The starting design was a nanobody set against an antibiotic biosynthesis monooxygenase from Microbacterium sp. JB110. All structures and binding outcomes here were predicted computationally, and none was measured in an experiment.

Target sequence: MLAITTRRPSSLAGCATRRDAAMADHGTAGVLTAVVTMTVKPDREEDYLAFVTGVMETVHREEPDVLLYVMHRHPQLPHTFVWVERYASRAALEAHSGSVHMAAAFQELPQFLTAPPEILELEQSLPA

Starting nanobody: QVQLVETGGGLVQTGGSLRLSCKASGRTSSIKVMGWFRQAPGKERDFVAKIYIIYNWPTYADSVKGRFTISRDNASNMVYLLMNNLKPEDTAVYYCAASRRQRSDLDEPEDYDYWGQGTQVTVSS

Computed backbone of the complex, before any changes:
């Protein structure tokens, strides 16, 4: 790593003004959101919830570039759960999807589901 | 950019079997689903089978359920279509396809981003 970087803000623990911090947040244009819908077998819901609780805890503990990883019960559809996931970058999403713990989870998920998960990937188009 | 290359087509008698192969190369990490379509002369491309990559989850058109099996080899980026109990109506050009999207209803050609050049399967009576 170079001892001196350009005058551009960086992730190094440099001194940034409050406006520089806001500009760094504005640089989240590469943030990705995934909305994942899972329809669970009625007789496997309790097992599913226990399983994915463990997955969620592992992601929260081990993946700092996963900015949001939370599950919601669908308000109308029975046995249907919606995950909202946010990733700092395309690289963060790919690291998550390719991690050893997610590979293991992907192998186990089909036993609980009536269909493959629906995935909608979104790119942030406006500054937060 | 993803390239798909099919092999394994040919002539086979009614009741026979054939295995098609599709090798994916290039930026394959973006692929969520791989599948097979077929096009008989004068007809549109029809869905045959697909497999959801990360879940290893196959799905099939009703017309081929129980006769065709889609499978995948992670190590070689290969997807296979084993076709058993072939019938004259299975005669078509078979196309390998890949999609960067994951949805349960990826059964239309428009849902797929990458296509092979096709391999001919002819089932004789």
């Amino acid at each position: 790593m170079l001892a001196i970087t350009t005058r551009r803000p960086s992730s190094l623990a440099g001194c940034a003004t409050r406006r520089d911090a806001a500009m760094a947040d504005h640089g989240t244009a590469g943030v990705l959101t995934a909305v994942v819908t899972m329809t669970v077998k009625p007789d496997r819901e309790e097992d599913y919830l226990a399983f994915v609780t463990g997955v969620m805890e592992t992601v929260h503990r081990e993946e700092p570039d996963v900015l949001l990883y939370v599950m919601h019960r669908h308000p109308q559809l029975p046995h249907t759960f919606v995950w909202v996931e946010r990733y700092a970058s395309r690289a963060a999403l790919e690291a998550h999807s390719g991690s050893v713990h997610m590979a293991a989870a992907f192998q186990e998920l089909p036993q609980f589901l009536t269909a493959p998960p629906e995935i909608l990937e979104l790119e942030q188009s406006l500054p937060a | 950019q993803v390239q798909l290359v099919e092999t394994g087509g040919g002539l086979v008698q009614t009741g026979g079997s054939l295995r098609l192969s599709c090798k994916a190369s290039g930026r394959t990490s973006s692929i969520k689903v791989m599948g097979w379509f077929r096009q008989a002369p004068g007809k549109e491309r029809d869905f045959v089978a697909k497999i959801y990559i990360i879940y290893n989850w196959p799905t099939y058109a009703d017309s081929v359920k129980g006769r065709f099996t889609i499978s995948r080899d992670n190590a070689s980026n290969m997807v296979y279509l084993l076709m058993n109990n072939l019938k004259p109506e299975d005669t078509a050009v078979y196309y390998c396809a890949a999609s960067r999207r994951q949805r349960s209803d990826l059964d239309e050609p428009e849902d797929y981003d990458y296509w092979g050049q096709g391999t001919q399967v002819t089932v004789s009576s």

Residues are numbered sequentially along each chain, not by an antibody scheme. The nanobody's CDR2 lay across a target helix and the loop after it: Y52 rested on target P116, I54 on target F106, Y55 on target F106 and P117, and W57 along target P110 and L113 through P116. CDR3 met the adjoining strand. There Q102 hydrogen-bonded to the backbone of target P117 and paired backbone to backbone with target I119, while S104 hydrogen-bonded to target E118. From CDR1, K32 formed a salt bridge with target E121.

Each step edited the template, meaning the best design so far, and was judged against it.

## Step 1: K32Y

The first edit, K32Y in CDR1, was expected to enhance affinity. The lysine's salt bridge with target E121 gave way to a hydrogen bond with the same glutamate, the tyrosine also packed against target I119, and the pose shifted. Exposed salt bridges often contribute little because water competes for both charges, so a residue that kept a polar link while covering a hydrophobic neighbour was plausibly the better fit. Y32 entered the template.

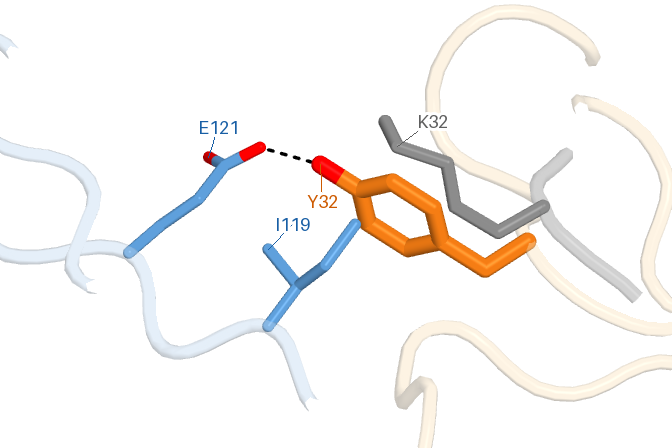
K32Y beside target I119 and E121, with the old side chain gray, the new one orange and target residues blue. In every panel, a dashed line is a polar contact in that particular model; the text counts only contacts that most of the models share.

## Step 2: Y55F

Y55F, in CDR2, left predicted affinity about the same. Both rings lay against target F106, L109 and P117, although the pose moved. Phenylalanine is tyrosine without its hydroxyl, so that group apparently added little on this nonpolar patch. The template kept Y55.

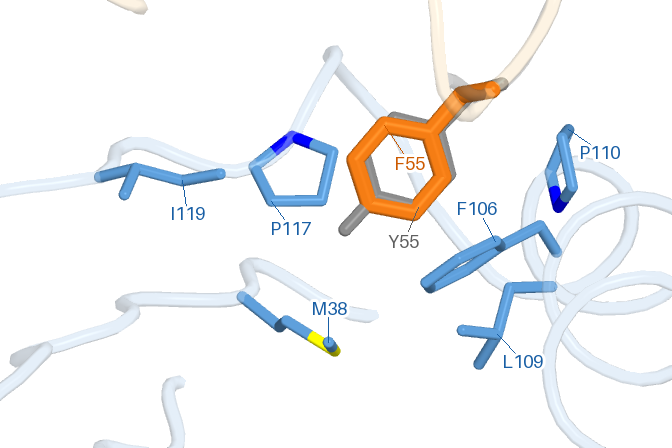
Y55F among target residues including F106, L109 and P117.

## Step 3: S29K, Y55V and S104R

Together, S29K, Y55V and S104R were expected to enhance affinity. In CDR1, S29 had only grazed target E94, whereas the longer lysine lay against it. V55 kept the contact with target P117 but gave up F106 and L109. In CDR3, R104 retained the backbone hydrogen bond to target E118 and formed a salt bridge with its side chain. It also hydrogen-bonded to target T39 and the P116 backbone, and packed on A115 and E118. The pose shifted, and binder Y32 settled against target E121.

Arginine's reach and positive charge suit this acidic site, but no edit was tried alone, so the gain belonged to the set. All three were carried forward.

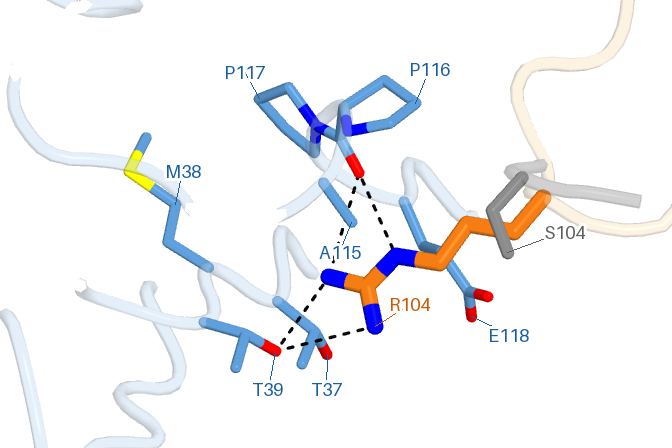
S104R with target residues including T39, A115, P116 and E118.

## Step 4: W57V

With W57V in CDR2, affinity was expected to fall sharply. The tryptophan had stretched from target P110 across the loop from L113 to P116, and with valine the complex could no longer be modelled reliably. A small branched side chain cannot cover what a broad indole ring does, which probably explained the loss. W57 stayed.

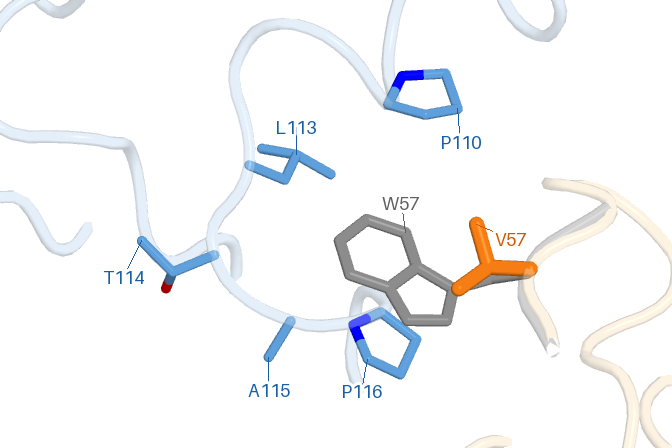
W57V overlaid on the template's pose, near target P110 and L113 through P116.

## Step 5: Y52A

Y52A, also in CDR2, was expected to reduce affinity greatly. Alanine still touched target P116, but binder R104 lost its hydrogen bond to that proline's backbone, and binder R27 came close to the like-charged target R90. Aromatic rings pack well against proline, and a methyl group may have been too small to hold the surrounding interface in place. The edit was dropped.

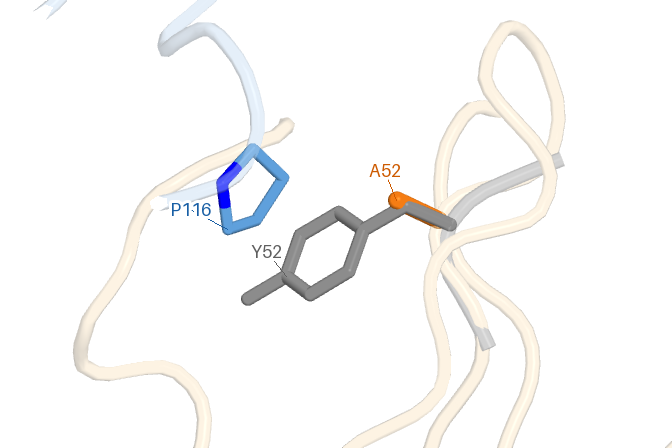
Y52A next to target P116.

## Step 6: I54L

The conservative CDR2 edit I54L was expected to enhance affinity. Leucine packed against target F106, as isoleucine had, and neighbouring binder V55 now reached F106 too. The two isomers differ in where they branch, and moving the branch away from the backbone may have let the loop fit more closely around the phenylalanine. L54 joined the template.

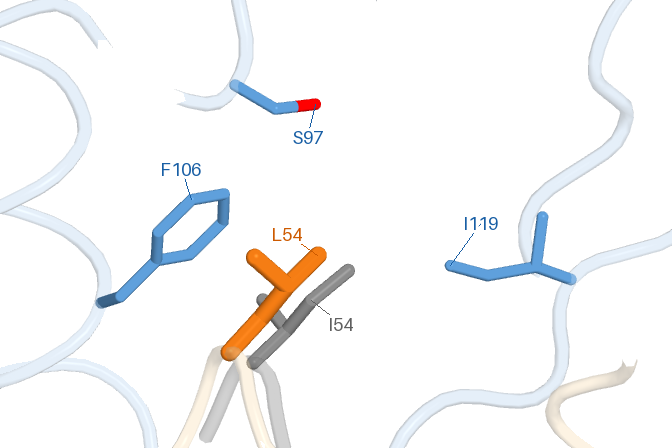
I54L with target S97, F106 and I119.

## Step 7: Y32L, Y52R and V55Q

Combining Y32L, Y52R and V55Q was expected to reduce affinity severely. No dependable binding arrangement emerged, so only the old contacts could guide interpretation. Leucine could not supply Y32's hydrogen bond to target E121, while arginine and glutamine put polar groups where nonpolar contacts with target P116, F106 and P117 had been. Any of these could have contributed, and none was kept.

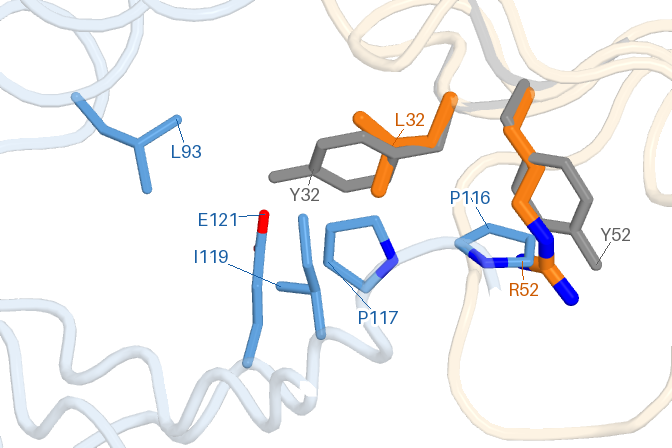
Y32L and Y52R overlaid on the template's pose, near target P116, I119 and E121.

## Step 8: Y52T

A large drop in affinity was expected from Y52T. Threonine remained against target P116, and binder V55 picked up target P110, but binder R104 lost both its hydrogen bond to the target P116 backbone and its own backbone bond to target E118. As with alanine, a smaller residue here disturbed CDR3 while still touching the proline, suggesting that the ring helped seat the whole binder. The template retained Y52.

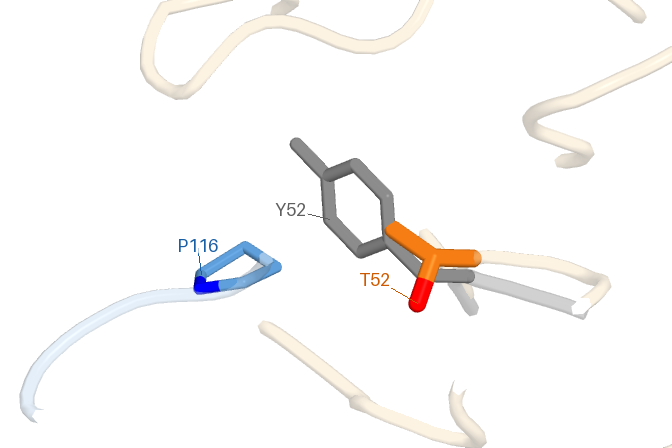
Y52T next to target P116.

## Step 9: W57M, Q102W and R104Q

The edits W57M, Q102W and R104Q were jointly expected to reduce affinity by a wide margin. The variant's placement on the target was too uncertain to read contacts from. Methionine lacked the flat ring that had covered the target loop, tryptophan added bulk where Q102 had met target P117 and I119, and glutamine had no charge to pair with target E118. Their separate effects could not be told apart, and the set was discarded.

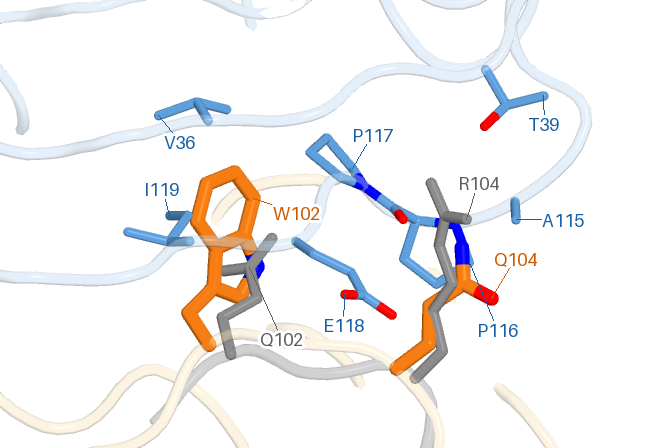
R104Q and Q102W overlaid on the template's pose, near target T39 and A115 through I119.

## Step 10: W57V, Q102L and R104L

Affinity was expected to drop steeply with W57V, Q102L and R104L. Again there was no trustworthy model of the complex. The leucine side chains could not reproduce the polar contacts of Q102 with the target P117 backbone or of R104 with target T39 and E118. However, W57V alone had already produced such an outcome, so this step said little about CDR3. The template was unchanged.

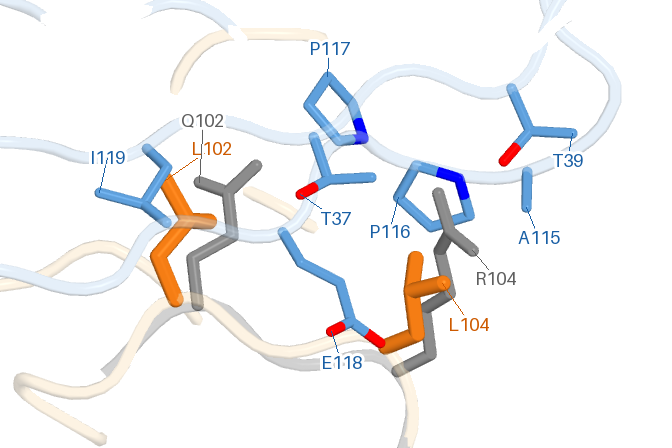
R104L and Q102L overlaid on the template's pose, near target T39 and A115 through I119.

## Step 11: L54P

L54P was expected to reduce affinity substantially. Proline still touched target F106, and the losses appeared in CDR3, where binder Q102 gave up its backbone pairing with target I119 and R104 its backbone hydrogen bond to target E118. Proline restricts the backbone and has no amide hydrogen, so it may have reshaped CDR2 enough to pull CDR3 off the strand. L54 remained.

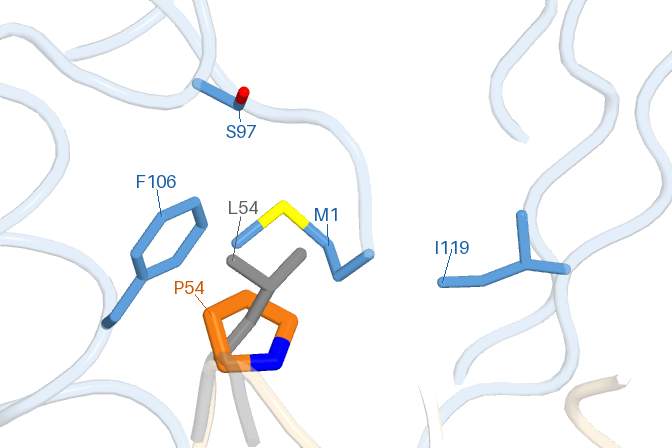
L54P with target residues including S97, F106 and I119.

## Step 12: Y32F, Y52R and R104P

Made together, Y32F, Y52R and R104P were expected to reduce affinity heavily. The prediction offered no credible docking. Phenylalanine lacked the hydroxyl available for bonding to target E121, and arginine displaced the ring on target P116. Proline removed both the charge that had met target E118 and a backbone hydrogen-bond donor. No single cause could be assigned, and all three edits were set aside.

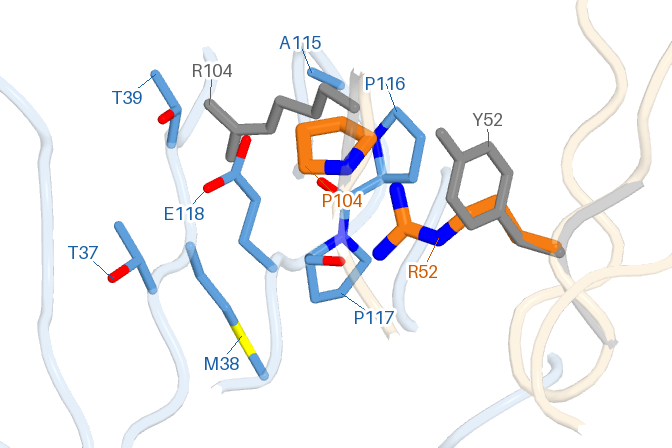
R104P and Y52R overlaid on the template's pose, near target T39 and A115 through E118.

## Step 13: W57I

For W57I, the expectation was a major reduction in affinity. In place of tryptophan's spread over target P110 and L113 through P116, there was no well-defined bound position. Isoleucine is larger than valine and strongly hydrophobic, so greasiness alone seemed insufficient, and the breadth of the ring probably mattered. The template kept W57.

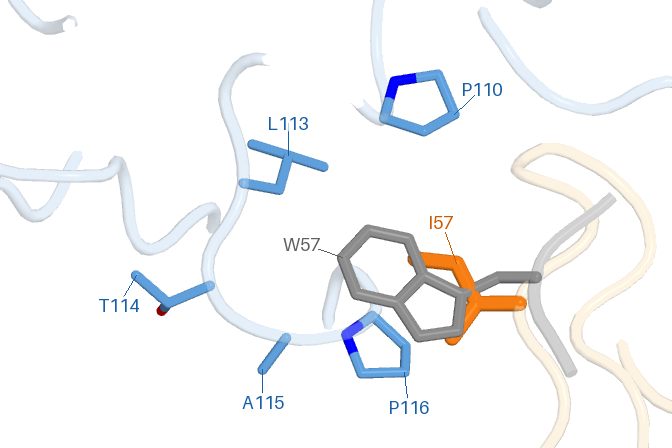
W57I beside target P110 and L113 through P116.

## Step 14: Q102L

On its own, the CDR3 edit Q102L was expected to reduce affinity considerably. Leucine preserved the backbone pairing with target I119 and packed against P117, E118 and I119, but the hydrogen bond to the target P117 backbone disappeared. Binder V55 also left target F106. Covering a backbone carbonyl without offering it a donor is costly, and the added packing apparently did not compensate. The edit was not retained.

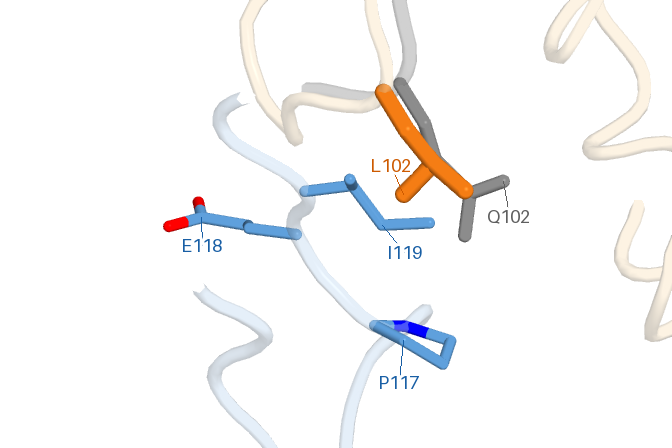
Q102L with target P117, E118 and I119.

## Step 15: L54M, Q102E and R104S

L54M, Q102E and R104S, taken together, were expected to leave affinity much reduced. The binder could not be placed with any certainty. Methionine was a more flexible partner for target F106, and serine gave up the salt bridge with target E118. Glutamate, though shaped like glutamine, could not normally donate a hydrogen bond to the target P117 backbone, and it brought negative charge toward an acidic strand. These remained possible explanations only, and the template stood.

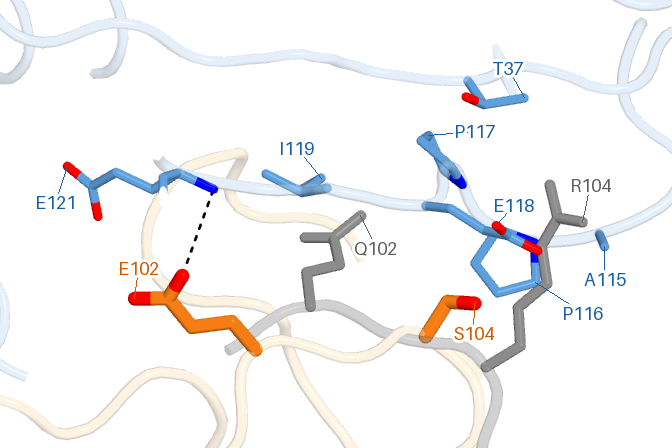
R104S and Q102E overlaid on the template's pose, near target A115 through I119 and E121.

## Step 16: Q102V

Q102V was expected to bring a large reduction in affinity. Valine kept the packing and backbone pairing with target I119 but lost all contact with P117. Elsewhere, binder Y32 came off target I119, V55 came off target F106, and R104 lost its backbone hydrogen bond to target E118. Neither valine nor leucine has a side-chain donor, which pointed to glutamine's amide as the feature that mattered. Q102 stayed.

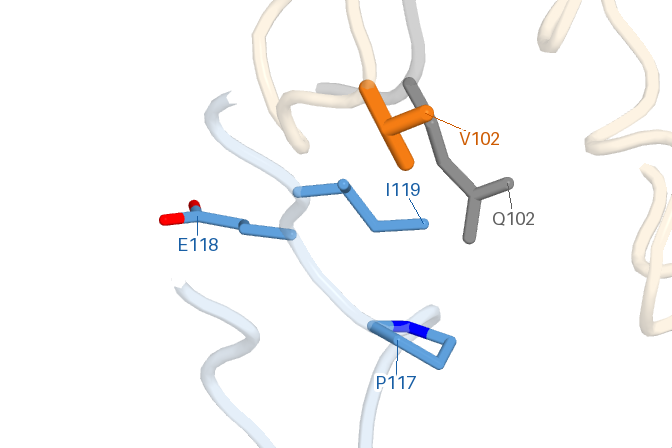
Q102V with target P117, E118 and I119.

## The resulting design and the target's preferences

The best design was the template from step 6, carrying S29K, K32Y, I54L, Y55V and S104R. Its interface was modelled with confidence, and its predicted affinity was far greater than that of the start.

Final nanobody: QVQLVETGGGLVQTGGSLRLSCKASGRTKSIYVMGWFRQAPGKERDFVAKIYILVNWPTYADSVKGRFTISRDNASNMVYLLMNNLKPEDTAVYYCAASRRQRRDLDEPEDYDYWGQGTQVTVSS

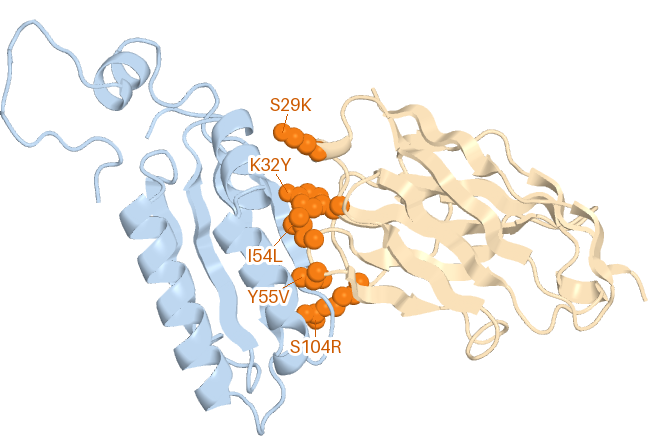
The whole final complex, with the target pale blue, the binder pale orange and the side chains that differ from the start as orange spheres.

The predictions favored a binder that covered the target's largely nonpolar helix and loop while hydrogen-bonding along the adjoining strand. In CDR2, that meant broad aromatic rings, with W57 over target P110 and L113 through P116 and Y52 on target P116, plus leucine at 54 against target F106. Binder position 55 was more forgiving, accommodating tyrosine, phenylalanine and, alongside other edits, valine.

Along the strand, they favored glutamine at binder position 102 to bond with the target P117 backbone, and tyrosine at 32 to span target I119 and E121. Binder R104 and K29 suited target E118 and E94, though their benefit was seen only in combination. The predictions argued against smaller side chains at binder positions 52 and 57, proline at 54, and aliphatic replacements for Q102, even where the new residue still touched the target.